Changes to a minibinder against an Actinomycetes peptidase

The target is a peptidase from Actinomycetes: MRRSRAQRFDDLVIASIERLTREWREQLAKIEFAVEDVPTLDDWTHDWVPLARAFASTGPLPARIVIFRRPIETRAISVQGLRELVNDVVVEQIAEMFGVEPEDVDPSYGKNH

The starting binder is: ELSPEERRAEMLAGLREMSEYADLLPLLTDEEWSIYIRVRIRLFSGSGSPEDFSEEDYEAFKKIAEKILEKAQ

Here is the predicted structure of the unmutated complex.
């Protein structure tokens, strides 16, 4: 099956999560990761477009991190830049959710800027 | 043979069951973890379709789910 542009973006998100150290696997299993093309009006203000959003668990629904494909693709200027931006966004959302620094999630965070 | 929609539904159910045993997921090999993460992301992506999962992906995921559920004993 041929991969679409959206499926190739999903692969970057997958790669960003799967490379995290084994000690994060239990916590990551409790989070629903999703990729959506664009944020809804409820996700952003008039002044900027978010690259991702995190949502706390609600009743039976797990905590969620949603990565927004189109805003990230628009910000990135190269294939390598896209991969690096996706990594940074994913790590930042995980760090924010657990109240830690991005470097605690991924020791390499920020070193390719 | 299950349809793509039926495979997707079974994978979602299996994923939900495995989430109750998150403390067992460190037991997965790196290869199994990679398959697990791939399935999770694709199931919840707005761009995904039932046909995004090959029969091999489905069988690999079932084996992982069975492993975790057996150990959850």
């Amino acid at each position: 099956m041929r991969r679409s542009r959206a499926q190739r973006f999903d692969d970057l998100v997958i790669a960003s999560i799967e490379r995290l150290t084994r000690e994060w696997r239990e916590q990551l299993a409790k989070i629903e990761f999703a990729v959506e093309d664009v944020p809804t009006l409820d996700d952003w203000t008039h002044d900027w477009v978010p690259l991702a959003r995190a949502f706390a668990s609600t009743g039976p629904l797990p905590a969620r991190i949603v990565i927004f494909r189109r805003p990230i693709e628009t910000r990135a200027i190269s294939v390598q830049g896209l991969r690096e931006l996706v990594n940074d966004v994913v790590v930042e959302q995980i760090a924010e959710m657990f109240g830690v620094e991005p470097e605690d999630v991924d020791p390499s965070y920020g070193k390719n800027h | 043979e299950l349809s793509p929609e039926e495979r997707r539904a079974e994978m979602l159910a299996g994923l939900r069951e495995m989430s109750e045993y998150a403390d067992l997921l460190p037991l997965l090999t790196d290869e199994e973890w990679s398959i697990y993460i791939r399935v999770r992301i694709r199931l919840f992506s707005g761009s995904g379709s039932p046909e995004d999962f090959s029969e091999e992906d489905y069988e690999a995921f079932k084996k992982i789910a069975e492993k975790i559920l057996e150990k959850a004993q």

Every structure and effect described here comes from a computed prediction, and none is measured.

1. Q: Does changing the binder's phenylalanine 44 to leucine and serine 47 to threonine weaken binding? A: No, predicted binding looks unaffected. Leu44 still rests against target Glu32 but no longer reaches Ala34, and Thr47 keeps the hydroxyl that hydrogen-bonds to target Asp10. New contacts, from binder Arg16 to target Glu32 and binder Ser45 to target Val35, bring no net benefit. The starting binder remains the current lead.

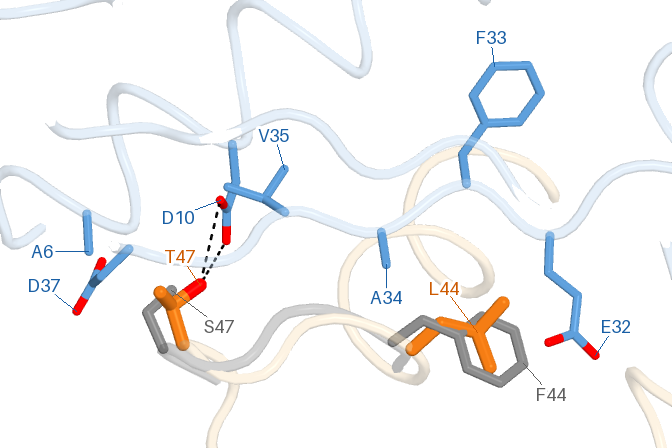
Phenylalanine 44 to leucine and serine 47 to threonine, with old side chains gray, new ones orange, and target residues including Asp10, Glu32 and Ala34 blue. Dashes in these pictures mark polar contacts in a single prediction; a bond that most other predictions lack is treated as absent in the text.

2. Q: Could changing phenylalanine 44 to asparagine and serine 47 to aspartate cost the binder some of its grip? A: No, the modelled grip stays about as before. Asn44 touches target Glu32 but not Ala34, and Asp47 loses the hydrogen bond to target Asp10, as might be expected of two acids. Neither original side chain seems essential. The current lead stays.

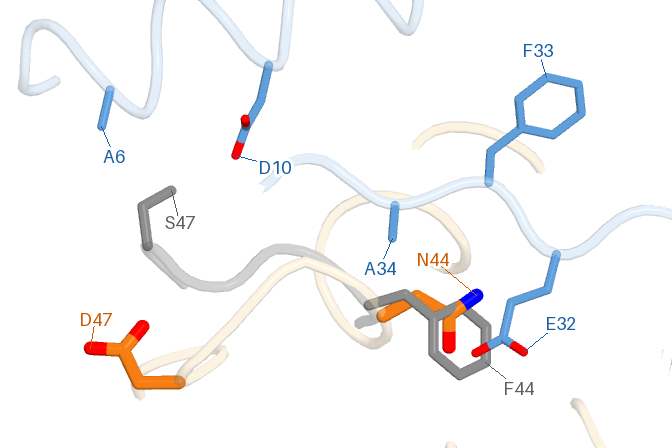
Phenylalanine 44 to asparagine and serine 47 to aspartate, with target Asp10, Glu32 and Ala34.

3. Q: Is the phenylalanine 44 to arginine variant a weaker or stronger partner for the target? A: Stronger, the prediction suggests. Arg44 lies against Glu32 and Ala34 of a target strand, as phenylalanine does, and adds a salt bridge to Glu32 and a backbone hydrogen bond to Val35. Its long stem and positive tip probably supply packing and charge pairing together, outweighing a hydrogen bond lost between binder Arg40 and target Ala29. This becomes the current lead.

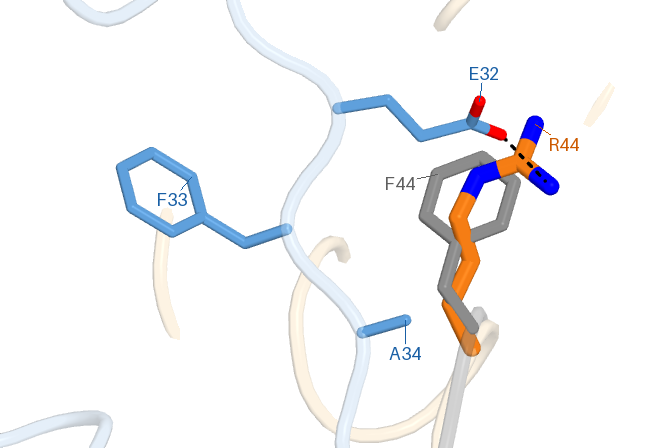
Phenylalanine 44 to arginine, with target Glu32, Phe33 and Ala34.

4. Q: Is it true that changing proline 26 to leucine and leucine 28 to isoleucine would leave binding unaffected? A: No, predicted binding drops. Binder Leu26 keeps its backbone hydrogen bond to target Arg22, but the backbone of loop residue Ile28 loses those to target Arg22 and Arg25. Isoleucine branches close to the backbone and may distort the loop, though either change could be responsible. Both are discarded.

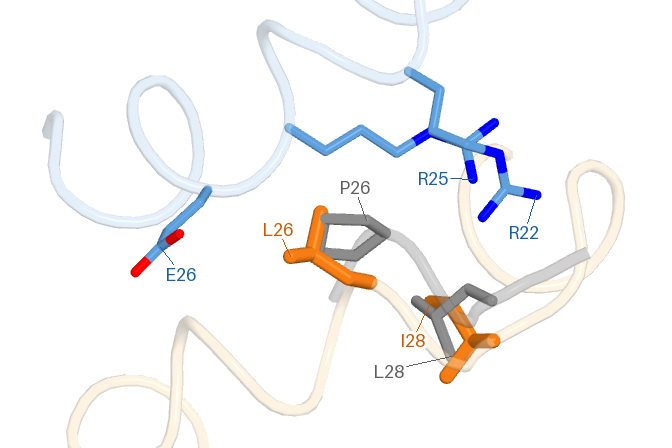
Proline 26 to leucine and leucine 28 to isoleucine, with target Arg22, Arg25 and Glu26.

5. Q: Say we change proline 26 to alanine and glutamate 51 to aspartate. Gain, loss, or no real change in binding? A: A predicted gain. In the binder's second helix, Ala26 trades the backbone bond to target Arg22 for close contact with Arg25 and Glu26. Loop position 51 has no lasting target contact either way. Binder Trp33 loses contact with target Glu18, and binder Arg40 with target Ala29, so the contacts do not clearly explain the gain. Both changes enter the current lead.

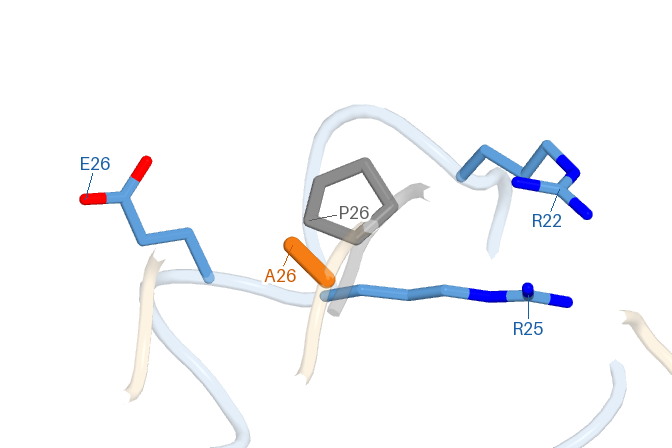
Proline 26 to alanine, with target Arg22, Arg25 and Glu26.

6. Q: Does changing leucine 28 to phenylalanine and tryptophan 33 to tyrosine weaken binding? A: Yes, predicted binding falls sharply. The backbone of binder Phe28 bonds to target Arg22 and now also Arg25. However, Tyr33 in the third helix keeps only target Arg25, losing target Leu28, and binder Ala26 loses its packing. Tryptophan's larger ring system may fill space that tyrosine cannot, although the two changes are not separated. Neither is kept.

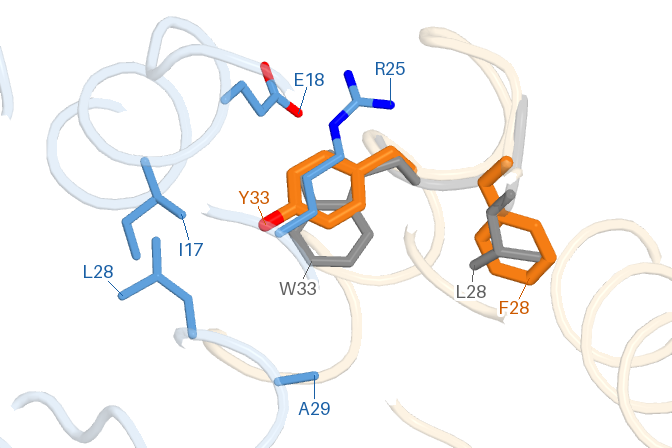
Tryptophan 33 to tyrosine and leucine 28 to phenylalanine, with target Glu18, Arg25 and Leu28.

7. Q: Could changing aspartate 30 to glutamate and serine 45 to alanine cost the binder some of its grip? A: Yes, the computed grip loosens. Glu30 preserves the salt bridges to target Arg22 and Arg25, while loop residue Ala45 lacks the hydroxyl that bonds to target Asp10. That missing bond is a plausible cause, but the longer acid may also fit less comfortably. The current lead stays.

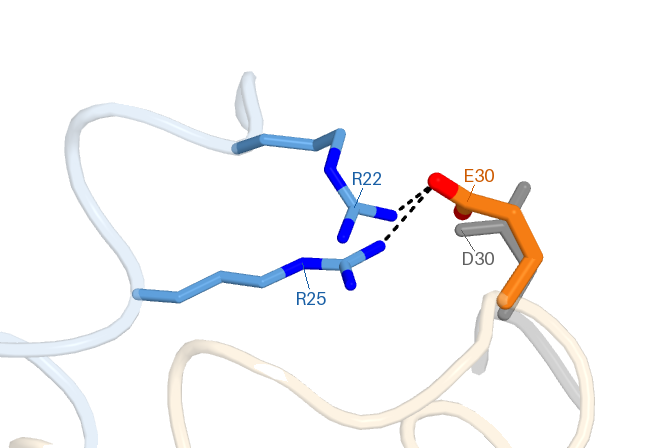
Aspartate 30 to glutamate, with target Arg22 and Arg25.

8. Q: Is the glycine 46 to serine variant a weaker or stronger partner? A: Stronger, as modelled. This loop position keeps its backbone pairing with target Val35 and gains hydrogen bonds to target Asp37, including its backbone. Serine's small hydroxyl group probably anchors the loop further without crowding the target strand. This becomes the current lead.

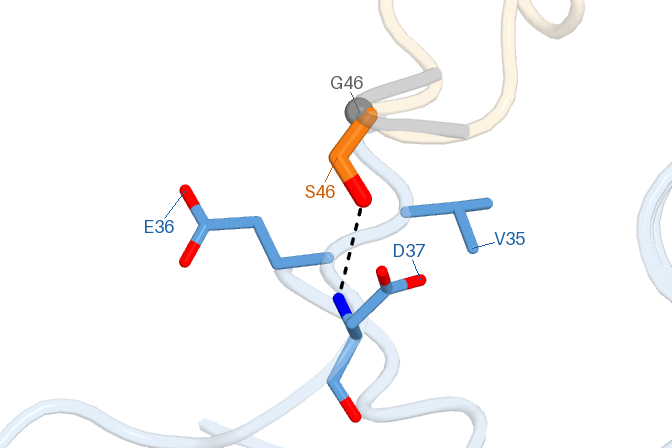
Glycine 46 to serine, with target Val35, Glu36 and Asp37.

9. Q: Is it true that changing serine 47 to alanine and aspartate 52 to glutamate would leave binding unaffected? A: No, binding is predicted to rise. In the current lead, Ser47 only grazes the target, whereas Ala47 settles against target Ala6, a small nonpolar partner suited to a methyl group. Glu52 keeps the hydrogen bond that aspartate makes to target Gln7. Either loop change may contribute, and both are carried forward.

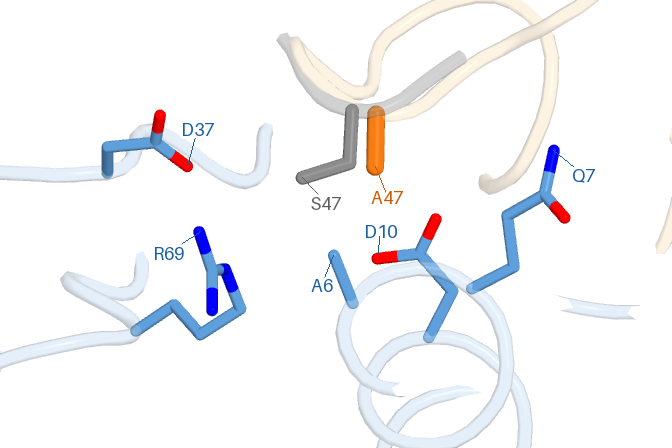
Serine 47 to alanine, with target Ala6, Gln7 and Asp10.

10. Q: Say we change aspartate 30 to glutamine, serine 34 to histidine and tyrosine 36 to glutamate. Gain, loss, or no real change? A: A large predicted loss. All three sit in the third helix. Neutral Gln30 replaces the salt bridges to target Arg22 and Arg25 with a hydrogen bond to Arg25. His34 touches target Glu18 without serine's hydrogen bond, and Glu36 gives up a faint contact with target Ala29. Binder Ala26 and Ile37 also lose packing. The lost charge pairing probably matters, though its share is unknown. None is kept.

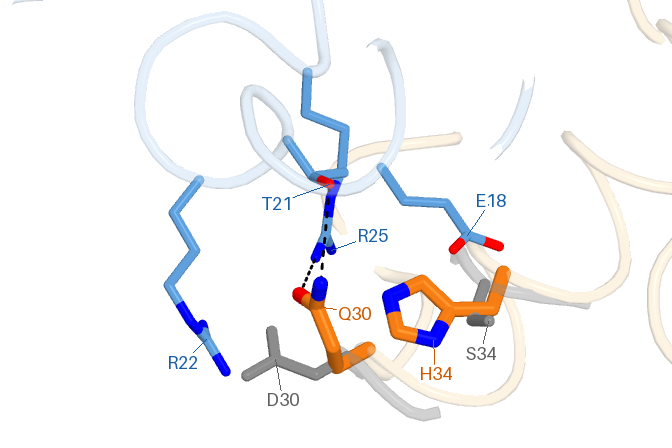
Aspartate 30 to glutamine and serine 34 to histidine, with target Glu18, Arg22 and Arg25.

11. Q: Does changing isoleucine 41 to valine, arginine 44 to aspartate and serine 46 to asparagine weaken binding? A: Yes, in the prediction it does. Binder Ile41 covers target Val13, Ile14, Ile17 and Phe33, whereas Val41 reaches only Ile14. Asp44 puts a negative charge beside target Glu32, probably turning attraction into repulsion. Positions 44 and 46 both lose their backbone bonds to target Val35, and Asn46 also lets go of target Asp37. The current lead stays.

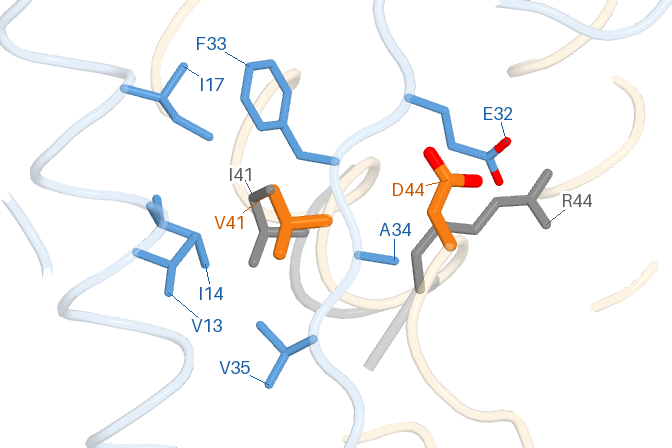
Isoleucine 41 to valine and arginine 44 to aspartate, with target Ile14, Glu32 and Val35.

12. Q: Could changing alanine 22 to proline, leucine 25 to valine and arginine 40 to lysine cost the binder some grip? A: No, the predicted grip tightens. In the second helix, Pro22 touches target Glu26 as well as Lys30, and Val25 stays against target Ala29. Lys40 keeps the hydrogen bond to the backbone of target Ile31 and trades contacts with target Leu28 and Ala29 for Phe33. Binder Trp33 also regains target Glu18. The helices may sit more snugly, but no single change can be credited. All three join the current lead.

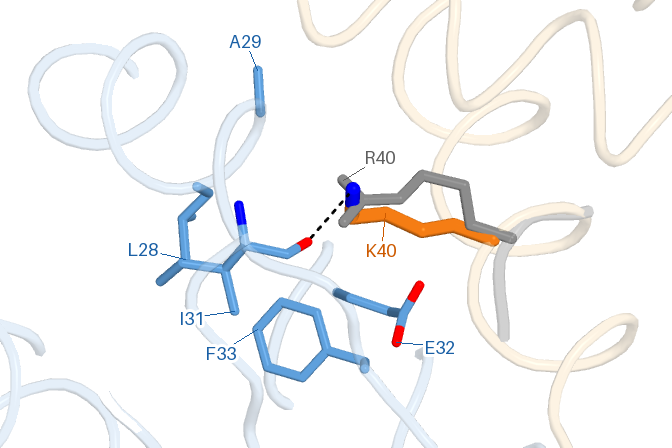
Arginine 40 to lysine, with target Leu28, Ala29, Ile31 and Phe33.

13. Q: With alanine 26 changed to leucine and threonine 29 to isoleucine, is the binder a weaker or stronger partner? A: Much weaker, by prediction. Leu26 still meets target Arg25 and Glu26, while loop residue Ile29 loses threonine's glancing contact with target Arg22 and Arg25. Nearby, binder Leu28 loses its backbone bond to target Arg25, and target Glu26 parts from binder Pro22 and lies near the like charge of binder Asp23. The bulkier side chains may shift this whole segment. Both are discarded.

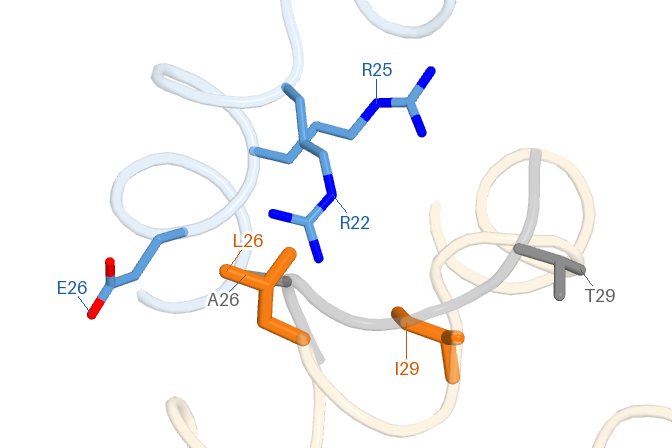
Alanine 26 to leucine and threonine 29 to isoleucine, with target Arg22, Arg25 and Glu26.

14. Q: Is it true that changing isoleucine 41 to valine alone would leave binding unaffected? A: Yes, predicted binding is essentially unaffected. The shorter side chain keeps target Val13 and Ile14 while losing Ile17 and Phe33, so partial coverage of this hydrophobic patch seems sufficient. This points to position 44 or 46 for the loss in design 11, although that design starts from a different lead. The binder keeps Ile41.

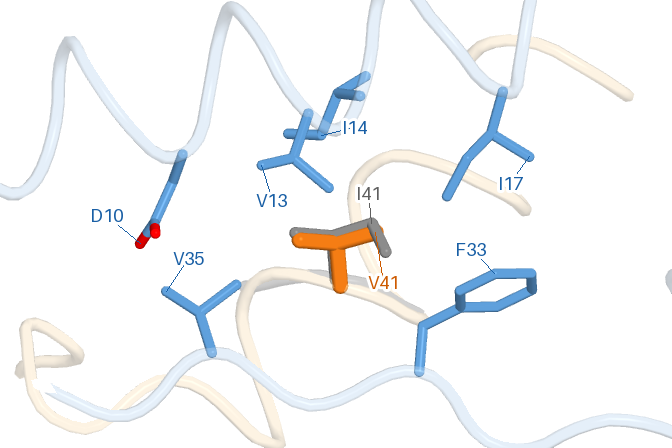
Isoleucine 41 to valine, with target Val13, Ile14, Ile17 and Phe33.

15. Q: Say we change proline 4 to alanine, serine 19 to alanine and isoleucine 41 to valine. Gain, loss, or no real change? A: No real change is predicted. Val41 again touches only target Val13 and Ile14. In the first helix, before and after, position 4 has no stable target contact and position 19 merely brushes target Ala29, which probably explains the tolerance. The current lead stays.

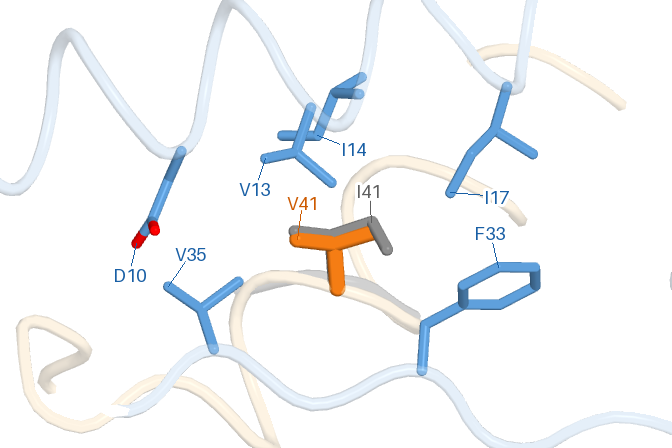
Isoleucine 41 to valine, beside target Val13, Ile14, Ile17 and Phe33.

16. Q: Does changing alanine 13 to glycine and aspartate 23 to glutamate weaken binding? A: No, computed binding looks about the same. Binder position 13 makes no consistent target contact with either residue. Glu23 brings its negative charge close to target Glu26, which aspartate only skims, but any repulsion seems too small to matter. Neither change is kept.

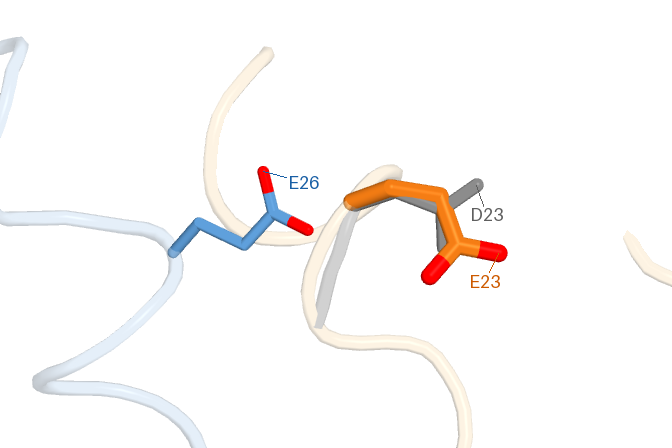
Aspartate 23 to glutamate, with target Glu26.

The best overall is design 12, which also carries the changes from designs 3, 5, 8 and 9. Its interface is modelled with confidence, and it is predicted to bind far better than the starting binder.

Its sequence is: ELSPEERRAEMLAGLREMSEYPDLVALLTDEEWSIYIRVKIRLRSSAGSPDEFSEEDYEAFKKIAEKILEKAQ

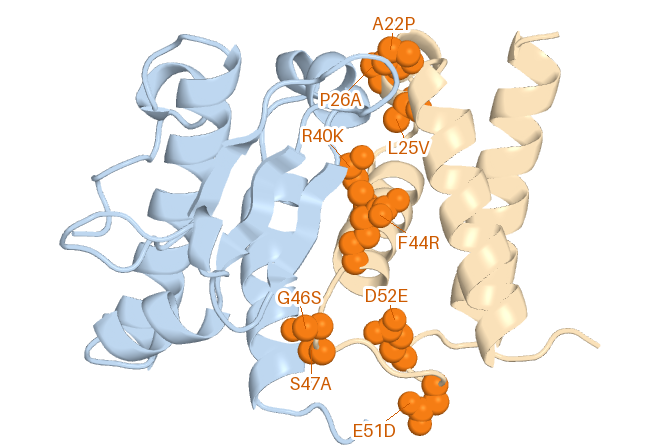
The final complex, with the target pale blue, the binder pale orange, and side chains that differ from the start as orange spheres.

The predictions favor a binder whose third helix lays nonpolar side chains across the target. Binder Ile37 and Ile41 cover the patch around target Ile14 and Ile17, with valine tolerated at 41, and the large ring of Trp33 spans target Glu18, Arg25 and Leu28. Matching charges surround this core: binder Asp30 pairs with target Arg22 and Arg25, binder Arg42 with target Asp11, and binder Arg44 with target Glu32.

Arginine at 44 and serine at 46 have the clearest support, since each improves predicted binding alone, and both pair their backbones with target Val35. Small hydroxyl side chains also appear to suit binder positions 34 and 45, facing target Glu18 and Asp10. Binder Pro22, Val25, Ala26, Lys40 and Ala47 are favored only as parts of combined changes.

The predictions disfavor designs that neutralize binder Asp30, put an acid at 44, shrink Trp33, remove the hydroxyl at 45, or place leucine at 26 while altering the loop that follows. Each of these warnings comes from changes made together, so it marks a likely risk whose individual cost is unknown.